The starting design was a 119-residue nanobody set against a polymerase nucleotidyl transferase domain-containing protein from Bacteroidota.

Target sequence: MLDREQILNYLSANKAYFTSKYYVDKIGITGSFSRGDYTKNSDIDIVVFFNKEAKNNRIFRLYINLQEELEKHFHRNIDIIVNGKVLPAFQDKVLKETQYV

Starting nanobody: EVQLQESGGGLVQAGGSLRLSCAASGRTSGIDYSGWFRQAPGKEREFVAEIQLEIGSTYYADSVKGRFTISRDNAKNTVYLQMNSLKPEDTAVYYCAALRLDFKASRYWGQGTQVTVSS

The two are predicted to dock like this:
Amino acid sequence: MLDREQILNYLSANKAYFTSKYYVDKIGITGSFSRGDYTKNSDIDIVVFFNKEAKNNRIFRLYINLQEELEKHFHRNIDIIVNGKVLPAFQDKVLKETQYV
Amino acid sequence: EVQLQESGGGLVQAGGSLRLSCAASGRTSGIDYSGWFRQAPGKEREFVAEIQLEIGSTYYADSVKGRFTISRDNAKNTVYLQMNSLKPEDTAVYYCAALRLDFKASRYWGQGTQVTVSS
Repeated sequence: MLDREQILNYLSANKAYFTSKYYVDKIGITGSFSRGDYTKNSDIDIVVFFNKEAKNNRIFRLYINLQEELEKHFHRNIDIIVNGKVLPAFQDKVLKETQYV
Repeated sequence: EVQLQESGGGLVQAGGSLRLSCAASGRTSGIDYSGWFRQAPGKEREFVAEIQLEIGSTYYADSVKGRFTISRDNAKNTVYLQMNSLKPEDTAVYYCAALRLDFKASRYWGQGTQVTVSS
């Protein structure tokens, strides 16, 4: 069964690749895999901060391609949370639960 | 829920032009981006063009820059891809996509429309 450590190790090992290909500044996990209450059918919740070079007409391509690549690798539904799109009421929870690599 | 329907594909000779349309229906408010990808037989799907719907900013793959133009009509919930100076290498199934960036981003895909450019 896929576990938290497998996800974190993959993200950590490929951090430079994500930075180069997808303009990722920070990447981490949140949700059930970060809390440890995941099941075999849990979605993987990924938090992504794209760097400044990704702004202005690049988020669409980068988001779609990154999500598809992660889904192909993990064989799981991937939910991506992009910085600045978290409602204020949930921002503290997401930040506190997120484990960055 | 959002449904995307492409149209305007077909057969055209090299040097010719086509205009693709992507009509969105359903819960279309709050879509942030729309754009086009394409996939040729035996190849990976590749990015073609995108538009940010609120402000109209656009971005293109290098292979189509100067030949293709993406535009939108927000009143009709429709995005267009004007394809000029077509080459046989542009032959592919063209897919419309849309992205809503809410708490968890939602992506939507059309079923695709075939574009064939003969020499």

Numbering runs sequentially along each chain, with no antibody scheme, and residues are the binder's unless marked as the target's. Every structure and outcome here is an unverified prediction from a model, not a measurement.

The nanobody sat against a target helix, with Y33, F37, F47, E50, A97 and L99 gathered around target F60. Framework residues F37 and W109 covered target I64, while R45 formed a salt bridge with target E68. CDR3 reached across to the neighbouring strands and loop. Each variant was compared with its parent, the best design up to that point.

We began with D32->N/D102->H. D32, in CDR1, had no stable contact, and D102, in CDR3, grazed target K85. This variant was predicted to bind about as well as the parent, which stayed. N32 remained free and H102 brushed target V86, suggesting that neither acid had contributed much.

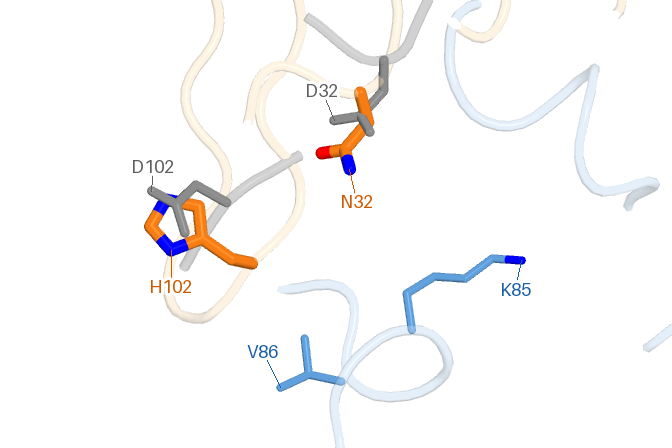
D32->N/D102->H beside target K85 and V86, with old side chains in gray, new ones in orange and target residues in blue. The close-ups each come from a single predicted structure, whose polar contacts are dashed; some don't hold up in repeat predictions, and the text doesn't count them.

Y33->P/D102->I changed the same CDR3 aspartate and the CDR1 tyrosine resting on target F60. Bearing these mutations, the binder was expected to bind far less strongly, and they were dropped. No reliable pose emerged. Proline may have distorted CDR1, but the pair could not establish that.

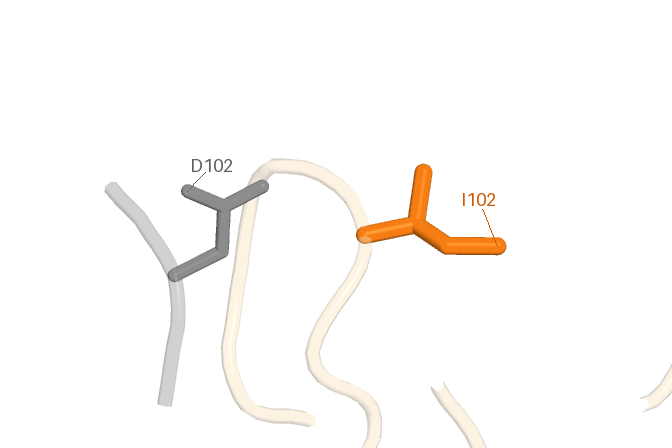
D102->I laid onto the parent's pose, with no target residue near enough to draw.

In A98->S/L101->F, both in CDR3, the alanine had skimmed target F60 and the leucine had leaned on target K85. The prediction was a tie, so the parent stayed. F101 reached target I59 and V82 as well, but F103 left target V86, perhaps offsetting the gain.

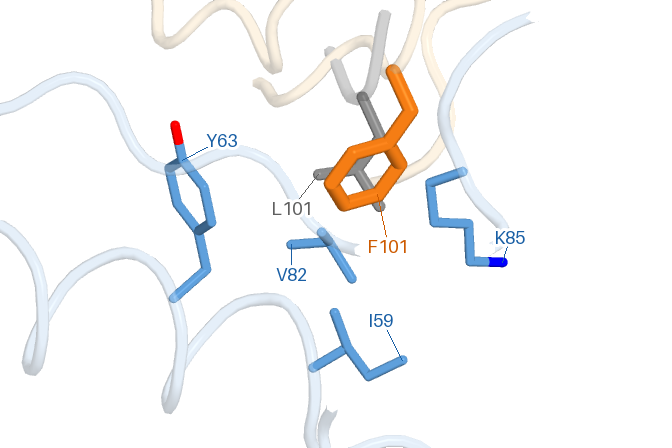
L101->F among target I59, Y63, V82 and K85.

Y33->I changed only the tyrosine on target F60. Afterwards the binder held on more loosely in the model, and the mutation was discarded. With no dependable pose to inspect, we could infer only that hydrophobicity alone was insufficient here.

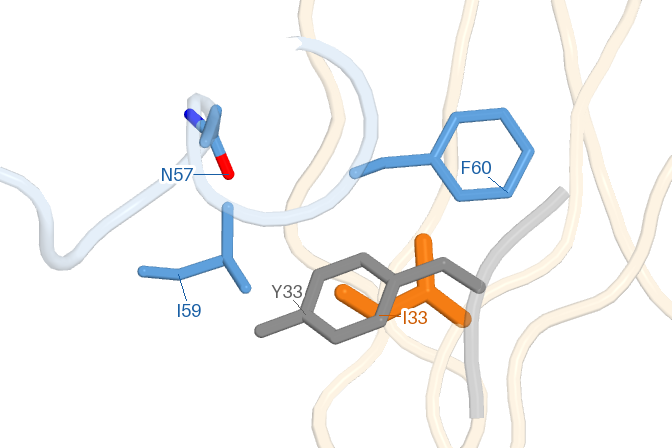
Y33->I near target N57, I59 and F60.

Next came A105->G/S106->Q in CDR3. A105 had lain against target Y63 and hydrogen-bonded to it through its backbone, while S106 had no steady partner. The variant was predicted to bind more avidly and became the parent. G105 kept the bond, and Q106 brushed the same tyrosine. L101 now touched it too, D102 made a backbone bond with target L87, and S57 bonded to target N57, although F103 and K104 gave up some contacts. Glycine's flexibility may have let the loop resettle, but neither mutation was tested alone.

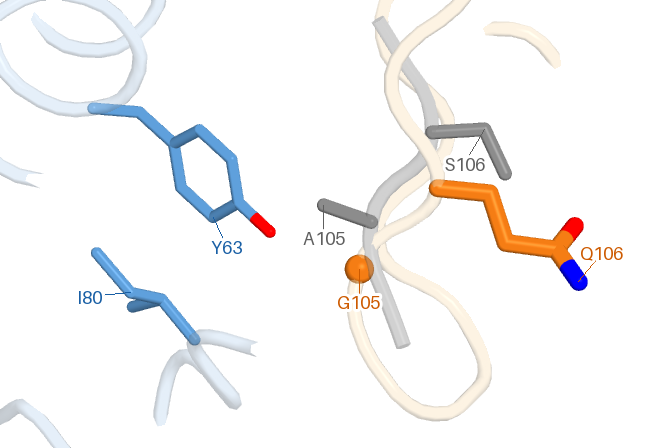
A105->G/S106->Q beside target Y63 and I80.

D102->N/R107->G altered the residue bonded to target L87 and a CDR3 arginine that touched target I64, hydrogen-bonded to target Q67 and paired with target E71. Modelled binding was weaker, and the parent stayed. Both new residues made only glancing contacts, and E50 lost part of its hold. Since glycine cannot replace arginine's reach or charge, it was the likelier cause.

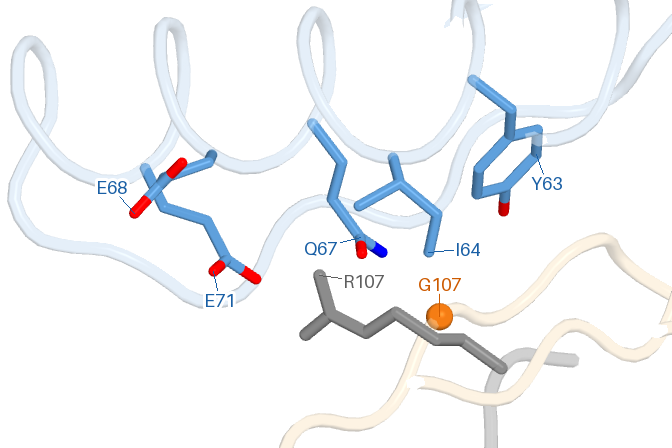
R107->G facing target Y63, I64, Q67, E68 and E71.

With Y33->Q/G105->A, the tyrosine had covered target I59 and F60, and the glycine had bonded to target Y63. This pair was flagged as probably looser and set aside. Yet Q33 bonded to the backbone of target F60, and A105 added a backbone bond with target I80. Contacts with target I59 and N57 went, but the changes did not clearly explain the result.

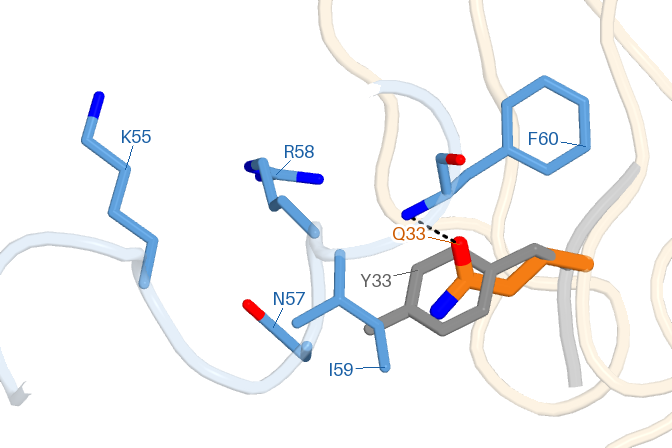
Y33->Q near target K55, N57, R58, I59 and F60.

A97->V/G105->D enlarged two small CDR3 residues, one against target F60 and one bonded to target Y63. The computed hold was much looser, and the parent stayed. V97 kept its contact, but D105 lost the bond and grazed target D79. Two neighbouring acids plausibly repelled each other, though valine may also have crowded the interface.

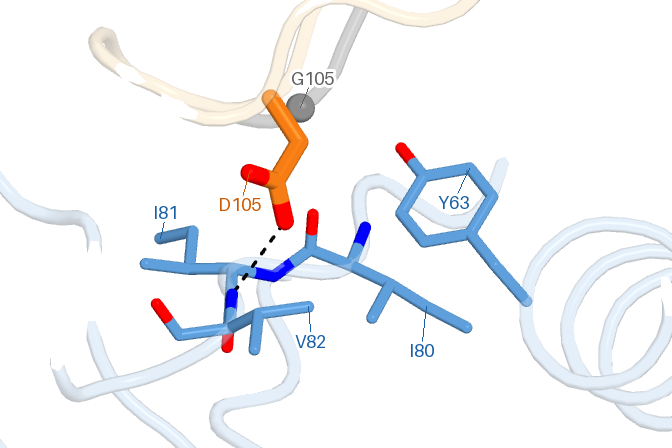
G105->D beside target Y63, I80, I81 and V82.

D102->I then came alone, replacing the aspartate whose backbone bonded to target L87. It was expected to bind about as well as the parent and was not kept. I102 lay against target K85 and L87, F103 gained a backbone bond with target K85, and K104 exchanged target F90 for target D79. It looked like an even trade.

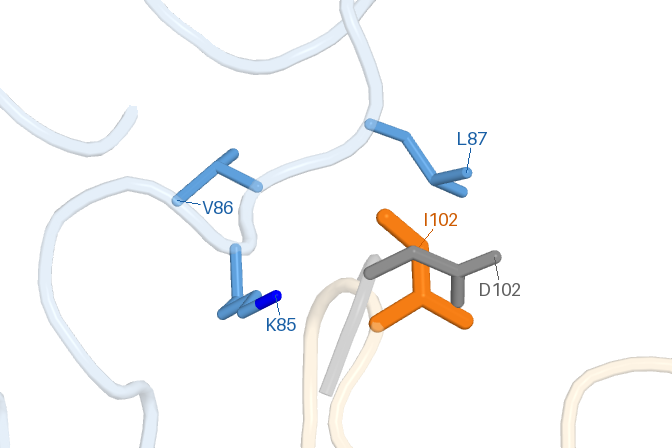
D102->I beside target K85, V86 and L87.

S34->M changed a CDR1 serine at the fringe of target F60. With methionine, predicted binding was stronger, and this became the parent. The contacts did not explain it: M34 still only grazed target F60, and S57 lost its bond to target N57. Better packing within the nanobody was one possibility.

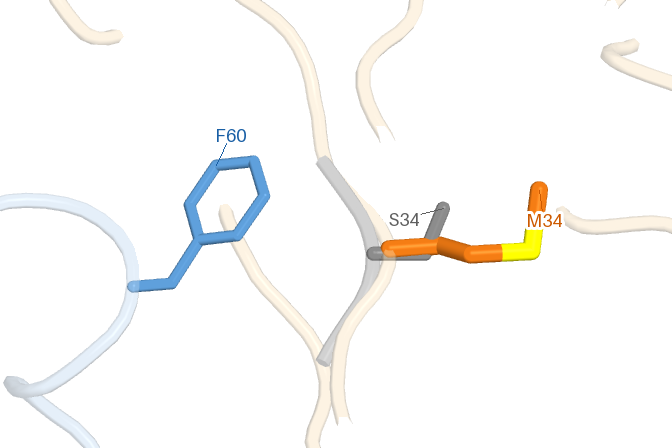
S34->M near target F60.

In Q52->E/F103->N, the CDR2 glutamine had brushed target N56, and the CDR3 phenylalanine had rested on target F90. The prediction was for looser binding, so the parent stayed. E52 had no stable partner, and Y59 left target R61. N103 met target L87 and made a backbone bond with target K85, so gains and losses were mixed and the cause was unclear.

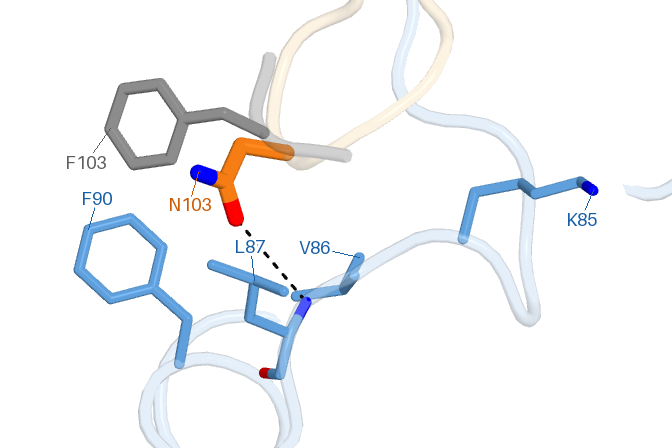
F103->N among target K85, V86, L87 and F90.

Y33->N/Y59->S removed two tyrosines. Y33 had touched target N56, I59 and F60, while Y59, in CDR2, had covered target N57, R58 and R61. The modelled grip was about as tight as before, and the parent stayed. N33 still met target F60, and S59 hydrogen-bonded to target R61 and the backbone of target N57. Polar bonds may have compensated for the lost ring surfaces.

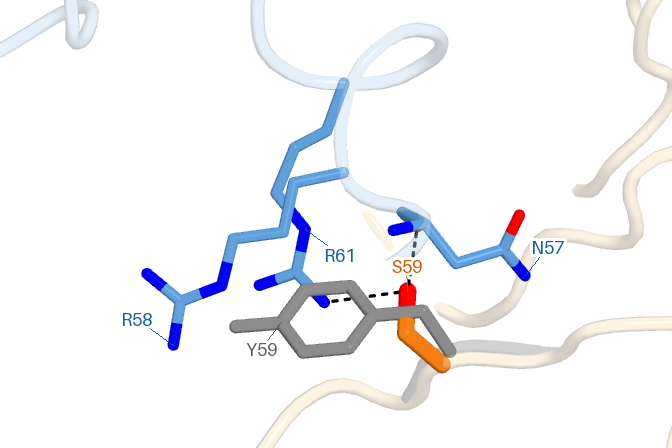
Y59->S beside target N57, R58 and R61.

D102->I/F103->N combined two earlier mutations, at the aspartate bonded to target L87 and the phenylalanine on target F90. This variant was predicted to bind more avidly and became the parent. Both new residues lay against target L87, and N103 hydrogen-bonded to the backbones of target K85 and L87. Isoleucine alone had been neutral in an earlier parent, and asparagine had fared worse alongside Q52->E, so the two may have cooperated to seat the loop.

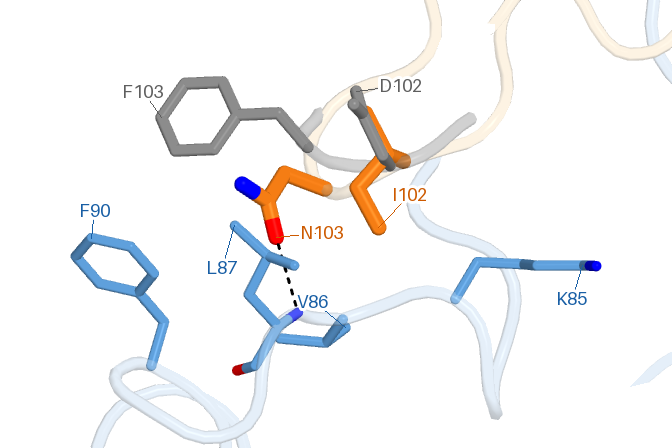
D102->I/F103->N among target K85, V86, L87 and F90.

E50->R/L99->Q changed a CDR2 glutamate, which touched target R58 and bonded to the backbone of target F60 and R61, and a CDR3 leucine against target F60 and Y63. Binding was expected to be far weaker, and the pair was dropped. The model found no trustworthy pose. Either reversing a charge near two target arginines or putting a polar group against aromatic rings could have been responsible.

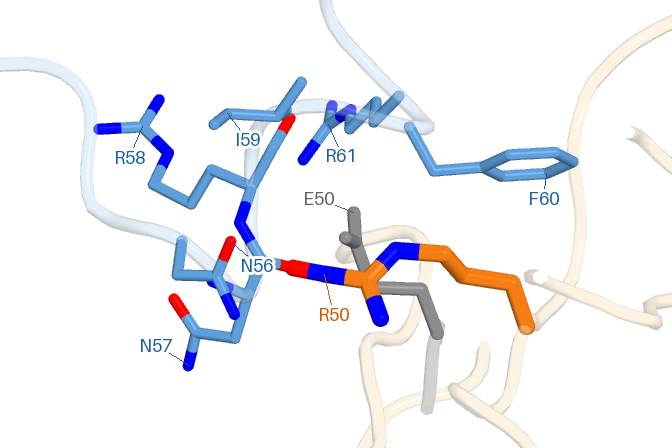
E50->R near target N56, N57, R58, I59, F60 and R61.

N103->E/G105->A altered the asparagine bonded to target K85 and L87, and the glycine now bonded to target Y63 and I80. It was flagged as probably much looser, and the parent stayed. E103 rested on target F90 and A105 on target Y63, with all those hydrogen bonds gone. CDR3 had apparently slipped out of alignment with the target backbone.

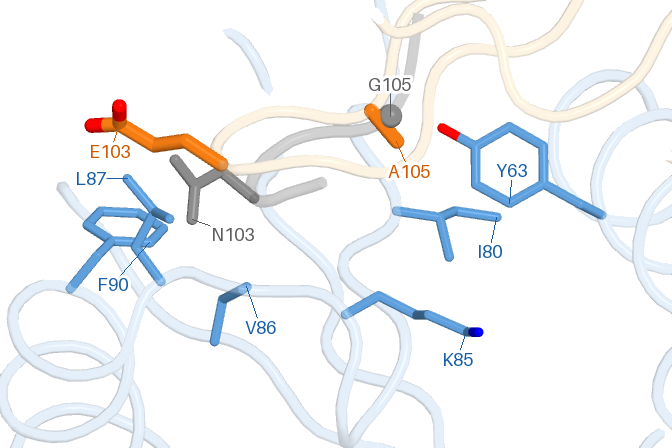
N103->E/G105->A with target Y63, I80, K85, V86, L87 and F90.

G35->D added a side chain at the end of CDR1, where glycine had just skimmed target F60. The predicted hold became far looser, and the mutation was discarded. D35 pressed against that ring, while F47 and E50 lost contact with it. The acid probably crowded the pocket and buried a charge, outweighing new CDR3 contacts.

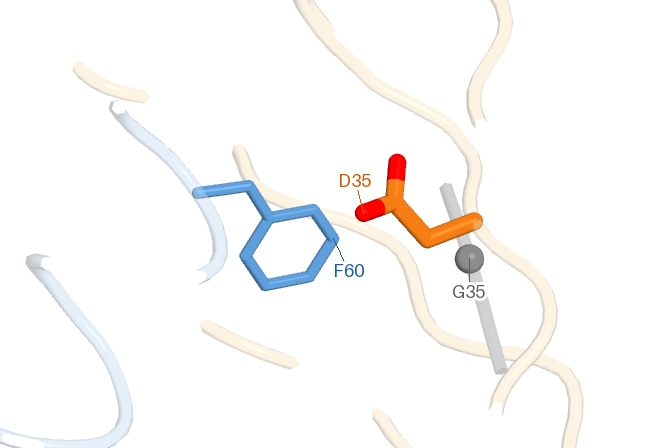
G35->D beside target F60.

In M34->W/K104->L, the methionine had grazed target F60, and the CDR3 lysine had touched target I81 and formed salt bridges with target D45 and D79. The variant was expected to bind less avidly, so the parent stayed. W34 remained peripheral, and L104 met target I81 and F90. Hydrophobic contact seemed a poor exchange for the salt bridges, though tryptophan's effect was not separated.

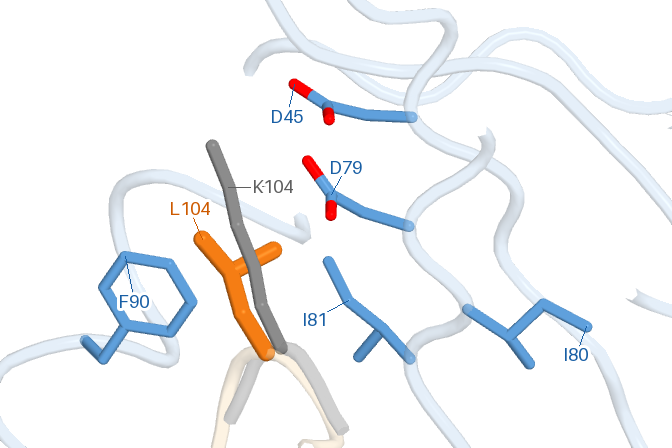
K104->L among target D45, D79, I80, I81 and F90.

L101->P/R107->K replaced the leucine on target Y63 and K85, and the arginine spanning target I64, Q67 and E71. Computed binding was far weaker, and the parent stayed. P101 lost target Y63, while K107 kept its other partners but lost the salt bridge to target E71. Proline may have constrained the loop, and lysine may have lacked arginine's reach.

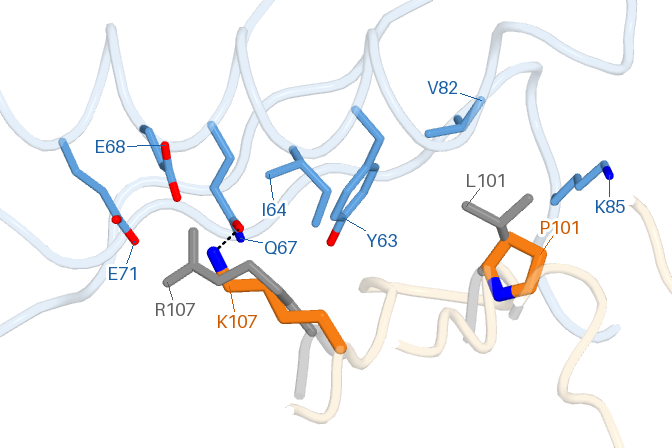
L101->P/R107->K with target Y63, I64, Q67, E68, E71, V82 and K85.

The best design overall carried S34->M/D102->I/F103->N/A105->G/S106->Q. It was predicted to bind far better than the start, with a confidently modelled interface.

Final nanobody: EVQLQESGGGLVQAGGSLRLSCAASGRTSGIDYMGWFRQAPGKEREFVAEIQLEIGSTYYADSVKGRFTISRDNAKNTVYLQMNSLKPEDTAVYYCAALRLINKGQRYWGQGTQVTVSS

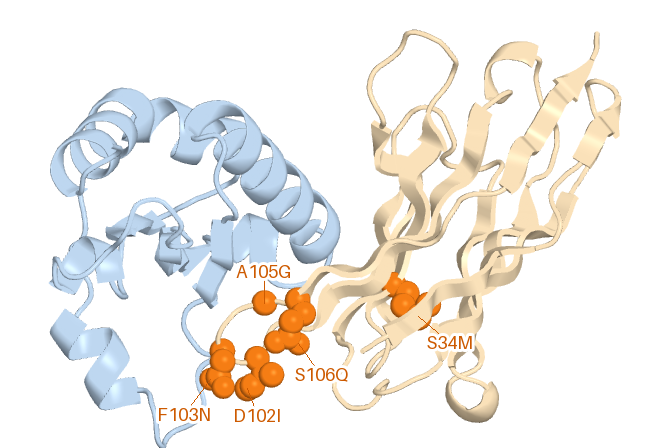
The whole final complex, with the target pale blue, the binder pale orange and side chains differing from the start as orange spheres.

So what did this target want? The predictions favored a largely hydrophobic pocket around target F60 and I64, lined by F37, F47, A97, L99 and W109, with G35 leaving room and methionine at 34. Tyrosine suited 33, although asparagine was tolerated alongside S59. Around that core they favored complementary charges: E50 near the target's arginines, R45 for target E68, K104 for target D45 and D79, and R107 for target E71. In CDR3 they favored a large hydrophobic residue at 101, I102 with N103 against the target loop, and G105 with Q106 beside target Y63.

They argued against aspartate at 35 and isoleucine at 33. Less certainly, because these came in pairs, they disfavored proline at 33 or 101, an acid at 103 or 105, and disturbing E50, L99, K104 or R107.